The target was a nucleotidyltransferase domain protein from Lachnospiraceae: MQTFANTGIKTEVIDEIISFAKKHDIHCVILFGSRARGDFKRTSDIDIAASGGDFDRFALDVDEETSTLLEFDIVDLDRDMQDALRESIRREGKILFEKV

The starting binder was a nanobody, numbered sequentially along its chain: DVQLVESGGGLVQPGGSLRLSCAASGFTLSTFKTGWFRQAPGKEREFIGAITPYTGKPYYEVSEKGRFTISRDNSKNTLYLQMNSLRPEDTAVYYCAAWRRRRYRKREEYWGQGTLVTVSS

Backbone model:
Amino acid sequence: MQTFANTGIKTEVIDEIISFAKKHDIHCVILFGSRARGDFKRTSDIDIAASGGDFDRFALDVDEETSTLLEFDIVDLDRDMQDALRESIRREGKILFEKV
Amino acid sequence: DVQLVESGGGLVQPGGSLRLSCAASGFTLSTFKTGWFRQAPGKEREFIGAITPYTGKPYYEVSEKGRFTISRDNSKNTLYLQMNSLRPEDTAVYYCAAWRRRRYRKREEYWGQGTLVTVSS
């Protein structure tokens, strides 16, 4: 399992996100925002983007069933988004999960 | 008519134990993250631990692991906090909370009014 020590996210939570991605046939999950950059505060949201699969069910599980007090901001890479947001994800994103 | 009601607080000697209860009405606890917070005089509110909605998986702030146990009884719509080996530093008002953020809906967040736990020799 790949570690993400500089994100401030517990390994258990990252593992839960990956498990939900597999459960819902998600193709790719990318961490972005302050936790990907490393300039997060303790209370910063966990920003993730996902592509493929059943995005809505994946997002529901991540929001409701992860073992964290932190909030998530979950975006669908397969839907329209602001160009600046898409570029930010491309520039600073860290891949948490990618289906082979 | 949504309500969380804590009970079980009181005065206890160091080394003692208490079980706090949090009865919910007007909503189903098992569809929310639910947990316990506390606030000592002059300090910020701190997270103790919580339970995930459907699977009921407890998780704790690292410093509280081992002495405190969170559980939920879905048939009674009640959350519990078992506190063991209490110390004067555990003196605080203890709050029960329930929260969830569903996609495309406002965040829902409910708090009890708190119950005082005093640990004094």
């Amino acid at each position: 399992m790949q570690t993400f020590a500089n994100t401030g996210i517990k390994t258990e939570v990252i593992d839960e996100i990956i498990s939900f991605a597999k459960k819902h046939d998600i193709h790719c999950v990318i961490l972005f925002g302050s936790r990907a950059r490393g300039d997060f505060k303790r209370t910063s949201d966990i920003d993730i983007a996902a592509s493929g699969g059943d995005f809505d069910r994946f997002a529901l599980d991540v929001d409701e069933e992860t073992s964290t007090l932190l909030e998530f901001d979950i975006v669908d890479l397969d839907r329209d988004m602001q160009d600046a947001l898409r570029e930010s994800i491309r520039r600073e994103g860290k891949i948490l999960f990618e289906k082979v | 008519d949504v309500q969380l009601v804590e009970s079980g607080g009181g005065l206890v000697q160091p080394g003692g134990s208490l079980r706090l209860s949090c009865a919910a009405s007007g909503f189903t606890l098992s569809t929310f993250k639910t947990g316990w917070f506390r606030q000592a005089p002059g300090k910020e509110r701190e997270f103790i631990g919580a339970i995930t909605p459907y699977t009921g998986k407890p998780y704790y702030e690292v410093s509280e692991k081992g002495r405190f146990t969170i559980s939920r009884d879905n048939s009674k719509n009640t959350l519990y906090l078992q506190m063991n080996s209490l110390r004067p530093e555990d003196t605080a008002v203890y709050y029960c909370a329930a929260w969830r953020r569903r996609r495309y809906r406002k965040r829902e967040e409910y708090w009890g009014q708190g119950t005082l736990v005093t640990v004094s020799s």

Every structure and binding outcome here came from computation, not measurement.

The predicted effect of T52I, in the binder's CDR2, was negative. The threonine had rested against the target's E65, and the mutant could not be placed reliably. A larger, wholly nonpolar side chain may have been a poor neighbour for that acid.

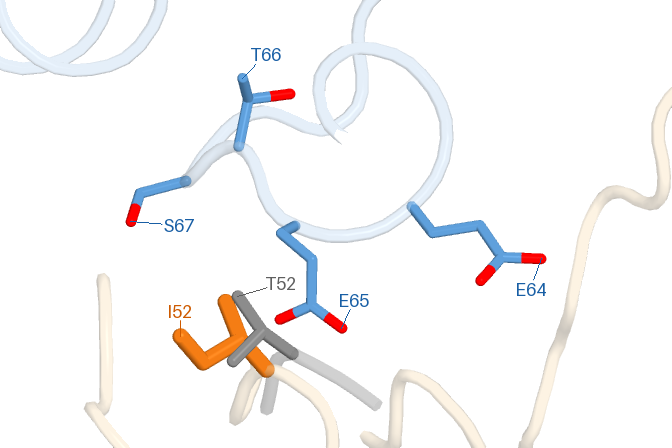
T52I near target E64, E65, T66 and S67, with the old side chain gray, the new one orange and target residues blue. Throughout, dashed lines are the polar contacts of just the one model drawn; only those that persist from model to model count as bonds in the text.

With R103K and R107W in CDR3, the modelled interaction suffered. R103 had lain against target F55 and A59 and hydrogen-bonded to the backbone of I74, while R107 had formed a salt bridge with target E71. No dependable pose emerged. Tryptophan could not have kept that ion pair, though either edit may have been responsible.

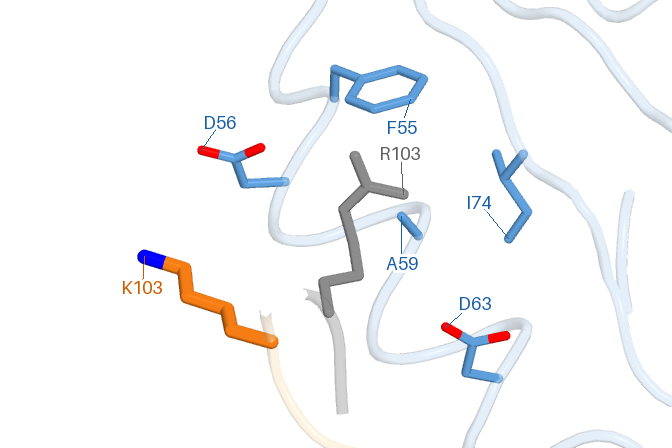
R103K near target F55, A59 and I74.

After K33E in CDR1 and K57R in CDR2, the binder showed a large loss in predicted affinity. K33 had touched target E64 and hydrogen-bonded to the backbone at T66 and T68, and K57 had paired with target E12 and E16. The new geometry was uncertain, but since arginine preserved the charge at 57, the likelier cause was a carboxylate facing an acid and backbone carbonyls.

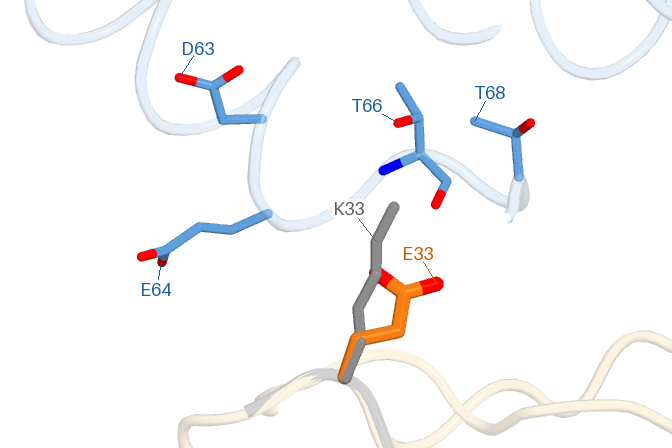
K33E, laid onto the earlier pose, near target E64, T66 and T68.

The K33R mutant was predicted to bind about as well as the incumbent, which remained the starting design. Arginine hydrogen-bonded to the target backbone at D63, E64 and T66, in place of lysine's T66 and T68. Binder T52 and R101 gained hydrogen bonds while R103 left target A59, a rearrangement with no evident net benefit.

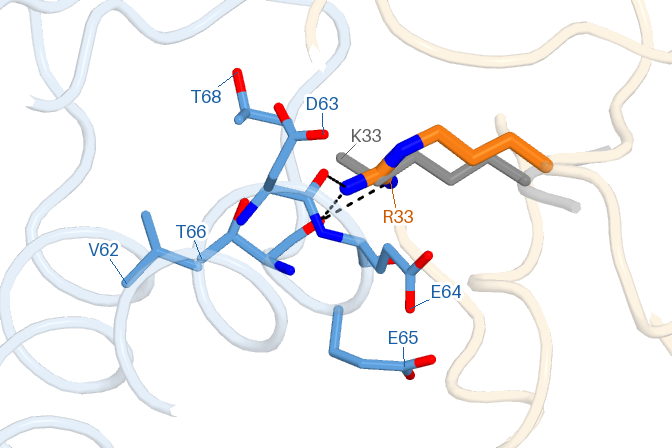
K33R near target D63, E64, T66 and T68.

The pair T34N and Y54A counted as neutral for predicted binding and was set aside. Position 34, in CDR1, made no lasting target contact with either side chain. In CDR2, alanine lost tyrosine's packing against target E65 but kept the main-chain hydrogen bond to it, suggesting that the ring had contributed little.

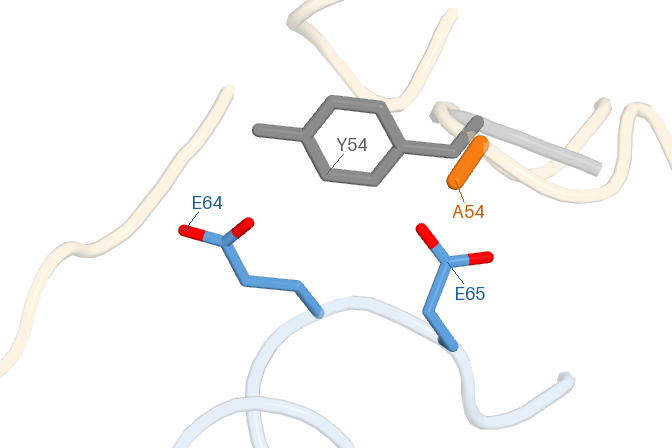
Y54A beside target E64 and E65.

When K33S and T55F were introduced, predicted binding improved, and this mutant became the incumbent. Serine gave up lysine's hydrogen bonds and only grazed target E64. Phenylalanine, in CDR2, kept the main-chain bond to target E65 and traded threonine's side-chain bond for packing against target F20 and E65, while binder T52 gained a hydrogen bond to E65. The meeting of two aromatic rings plausibly helped, although this comparison could not divide the credit.

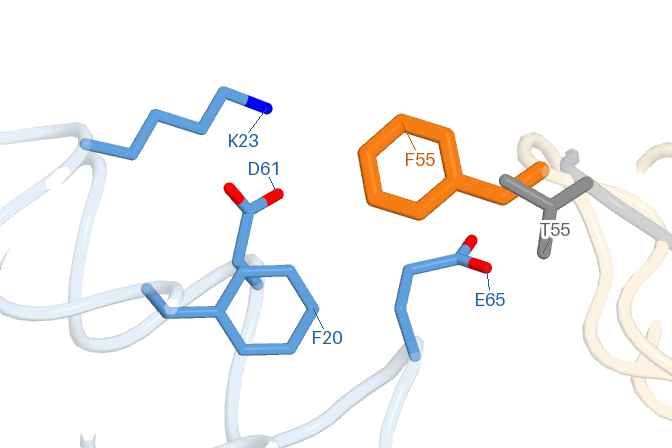
T55F near target F20, K23 and E65.

The computed effect of R101S with R103K, both in CDR3, was neutral, and neither was kept. R101 had hydrogen-bonded to the target backbone at L69 and L70 and touched E71, whereas serine lay against target D63. K103 lost the bond to target I74 and only brushed A59 and D63. Binder R102 switched its salt bridge from target E64 to E71, perhaps compensating.

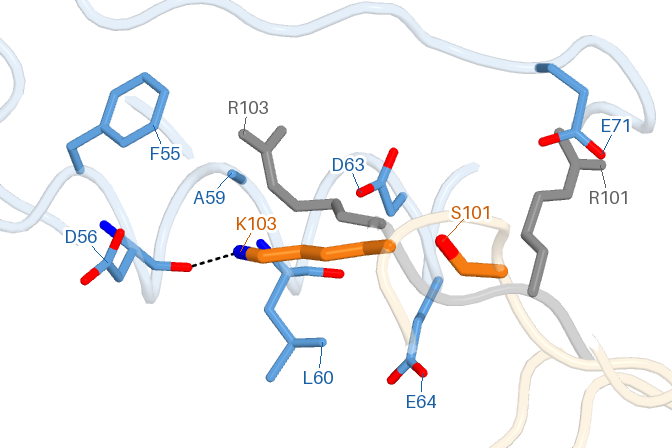
R101S and R103K near target A59, D63, E64 and E71.

With F55T and R101T, the predicted interaction suffered badly. The edits removed the ring that met target F20 and the arginine that reached the backbone of target L69 and L70, leaving no trustworthy pose. Because the preceding mutant had tolerated a small residue at 101, suspicion fell on the lost ring, without proof.

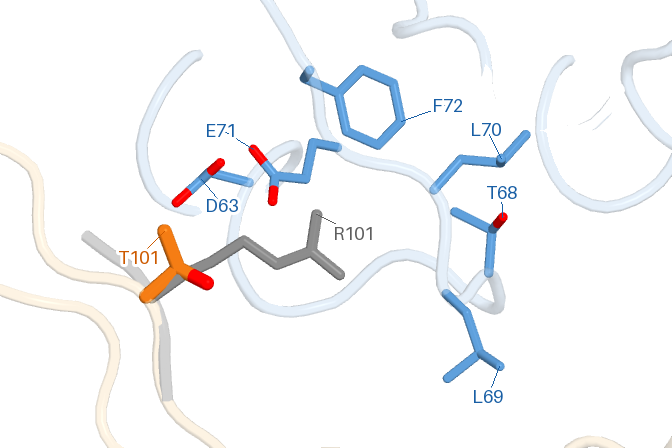
R101T, laid onto the earlier pose, near target L69, L70 and E71.

After S33K alone, the binder lost predicted affinity relative to the incumbent, so serine stayed. Lysine recovered its contact with target E64 and its bonds to the T66 and T68 backbone, but binder Y54 stopped packing against target E65, and R101 against target E71. In this setting, lysine's bonds may have come at its neighbours' expense.

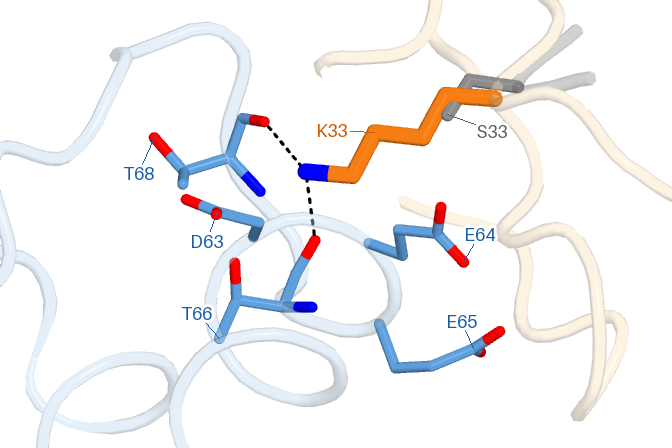
S33K near target E64, T66 and T68.

The CDR2 mutant carrying P53Q and Y54N was predicted to bind far more loosely than the incumbent. Proline had nestled against target E64 and E65, and tyrosine against E65; their replacements could not be located with confidence. Since alanine had been tolerated at 54, losing proline's fit and its restraint on the loop seemed the likelier cause.

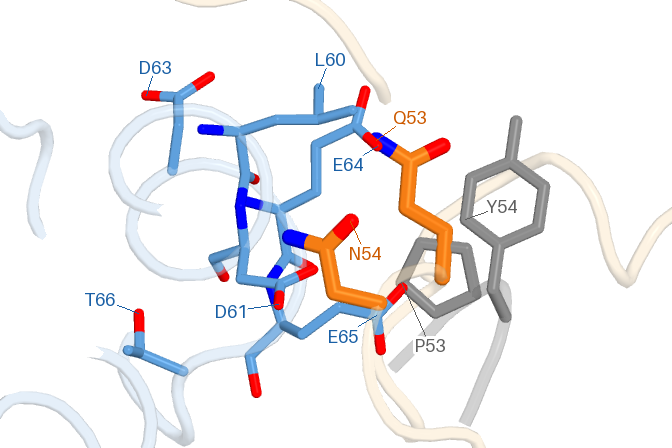
P53Q and Y54N, laid onto the earlier pose, near target D61, E64 and E65.

Y54R was a winner for predicted binding and was carried forward. Tyrosine had reached only target E65. Arginine kept the main-chain bond there, lay along target L60 and E65, and formed salt bridges with D61, E64 and E65. Binder R102 lost its bridge to E64, while R103 gained contact with target D63. A long cation able to engage several carboxylates apparently suited this acidic cluster.

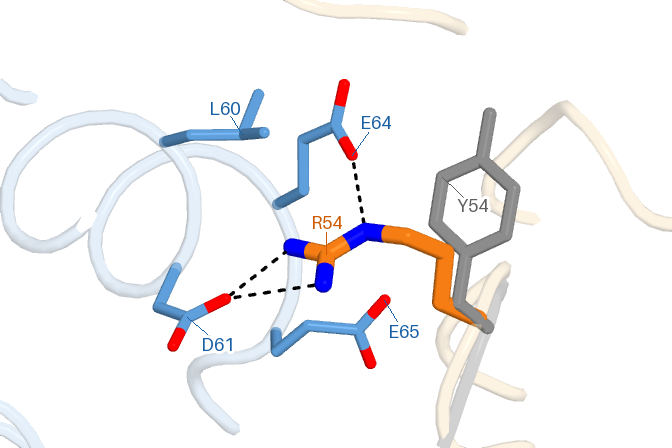
Y54R among target L60, D61, E64 and E65.

When T52Y and R54L were introduced into the new incumbent, predicted binding was greatly weakened. Threonine's hydrogen bond to target E65 and arginine's salt bridges were removed together, and no convincing pose remained. Crowding at 52 and loss of charge at 54 were both plausible causes.

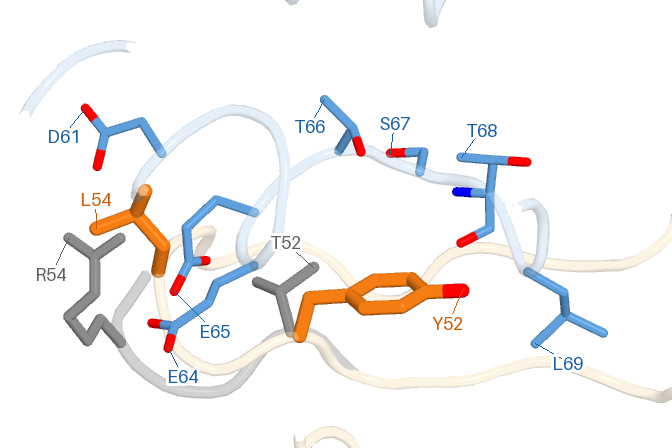
T52Y and R54L, laid onto the earlier pose, near target D61, E64 and E65.

The effect of T31D on modelled binding was neutral, and the incumbent stood. Neither residue at this CDR1 position held a steady contact with the target, which probably explained why an extra acid was tolerated. Binder R101 lost its packing against target D63 at no apparent cost.

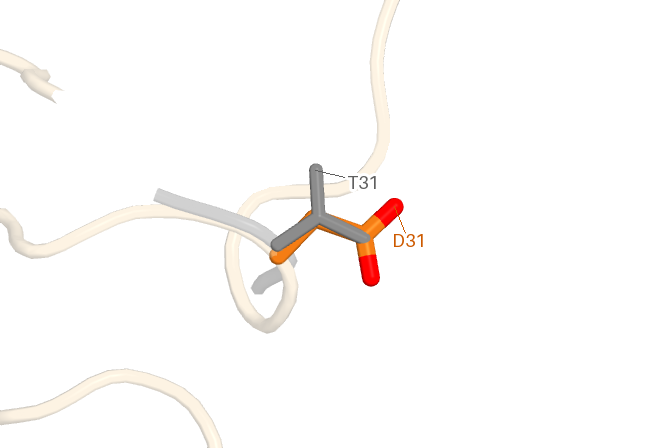
T31D, with no target residue close enough to be drawn.

With R54F, the computed interaction suffered severely. Phenylalanine retained the main-chain bond and packing at target E65 but lost the salt bridges and the contact with target L60. Binder P53 also slipped from target E64, while R101 gained a bond to the backbone of target T66. Aromatic bulk seemed no substitute for charge.

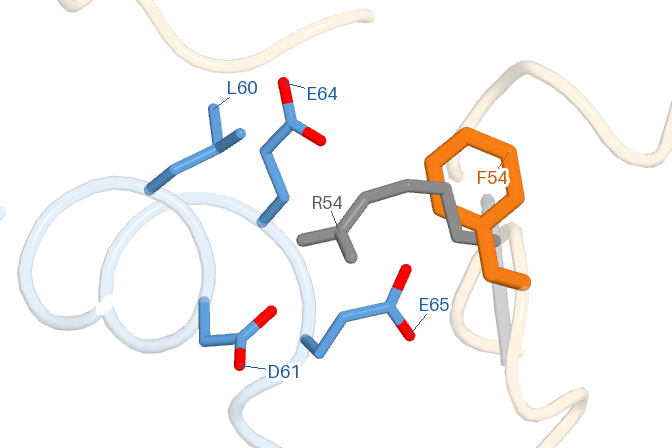
R54F among target L60, D61, E64 and E65.

After S33Y and G56P, the binder showed a steep fall in predicted affinity. Serine had only skimmed target E64, as the CDR2 glycine had skimmed target E65, and the mutant's placement was unresolved. Tyrosine may have been too bulky, or proline may have denied the loop a conformation open to glycine.

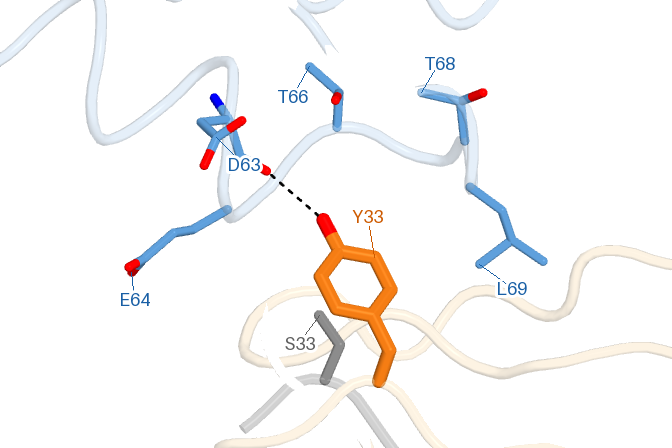
S33Y near target D63, E64, T66 and T68.

The mutant combining S33K and R101K was predicted to bind more tightly than the incumbent and replaced it. K33 again met target E64 and bonded to the backbone of T66 and T68. R101 had bonded to the target backbone at D63 and L70, whereas K101 only brushed D63, E71 and F72; binder R103 also lost contact with D63. The contacts did not explain why S33K now fared differently. R101K may have accommodated it, but R54 had also arrived since the earlier attempt.

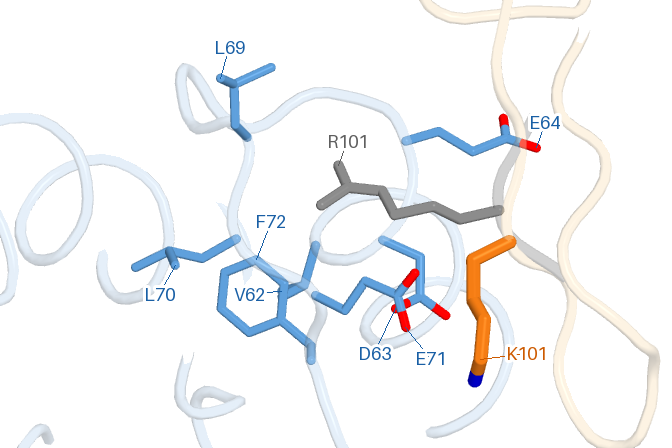
R101K near target D63, L70, E71 and F72.

R54L on its own was a heavy loser for predicted binding. Like phenylalanine, leucine kept the main-chain bond and packing at target E65 but gave up L60 and the salt bridges to D61, E64 and E65. No other contacts changed, which strengthened the inference that this position depended on arginine's charge and reach.

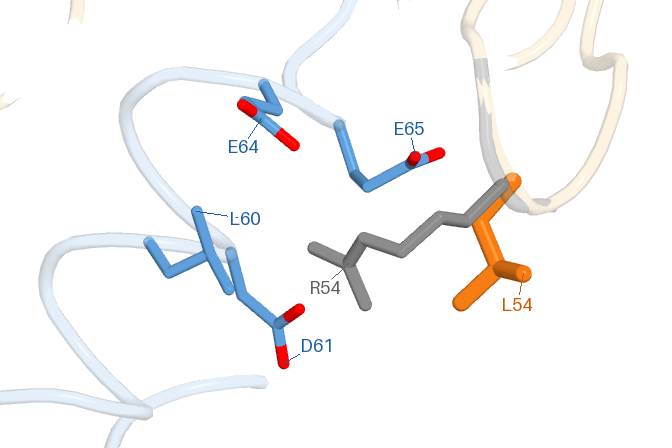
R54L among target L60, D61, E64 and E65.

When F32Y was introduced into CDR1, predicted binding was left essentially unchanged, and the edit was not kept. Neither ring engaged the target persistently, so the added hydroxyl presumably found no partner there.

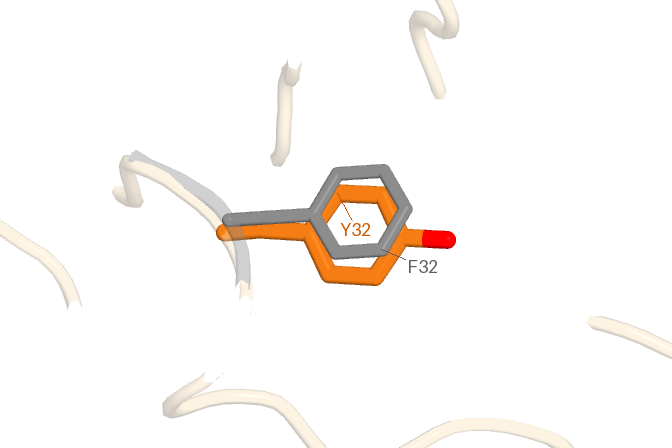
F32Y, with no target residue close enough to be drawn.

The best design overall carried Y54R, T55F and R101K, with position 33 returned to lysine. Its predicted binding was far better than that of the start, and its interface was modelled with moderate confidence. Its sequence was: DVQLVESGGGLVQPGGSLRLSCAASGFTLSTFKTGWFRQAPGKEREFIGAITPRFGKPYYEVSEKGRFTISRDNSKNTLYLQMNSLRPEDTAVYYCAAWRKRRYRKREEYWGQGTLVTVSS

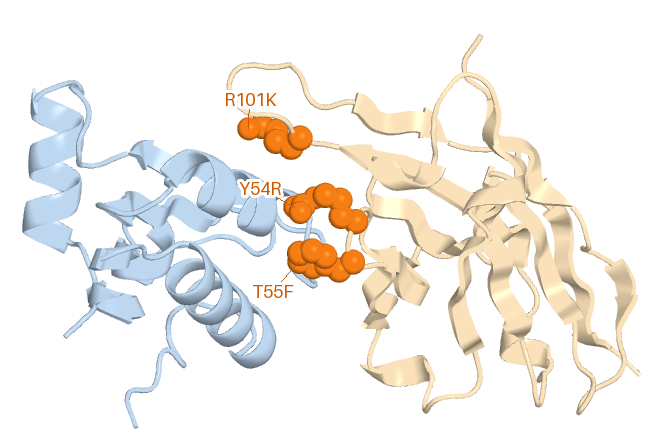
The final complex, with the target pale blue, the binder pale orange and side chains differing from the start as orange spheres.

The predictions favored a binder that met this acidic surface with well-placed positive charge, above all an arginine at 54 reaching target D61, E64 and E65. Around it they favored a small hydrogen-bonding threonine at 52 and, on the evidence of paired edits, proline at 53 and phenylalanine at 55 against target F20. Binder K57 supplied further salt bridges to target E12 and E16, R102 to E64, and R107 to E71, while R103 bonded to the backbone of target I74. Binder F37, F47 and W99 gathered around target L69, and Y59 lay along target S67 and T68, although these aromatics were never varied.

Position 33 depended on its surroundings: serine was preferred in one background, and lysine, bonding to the target backbone, in the company of R54 and K101. The predictions most clearly disfavored a hydrophobic replacement for R54, and they also went against larger residues at 52. Less certainly, because each came with a second edit, they argued against an acid or a large ring at 33, proline at 56, and tryptophan in place of R107.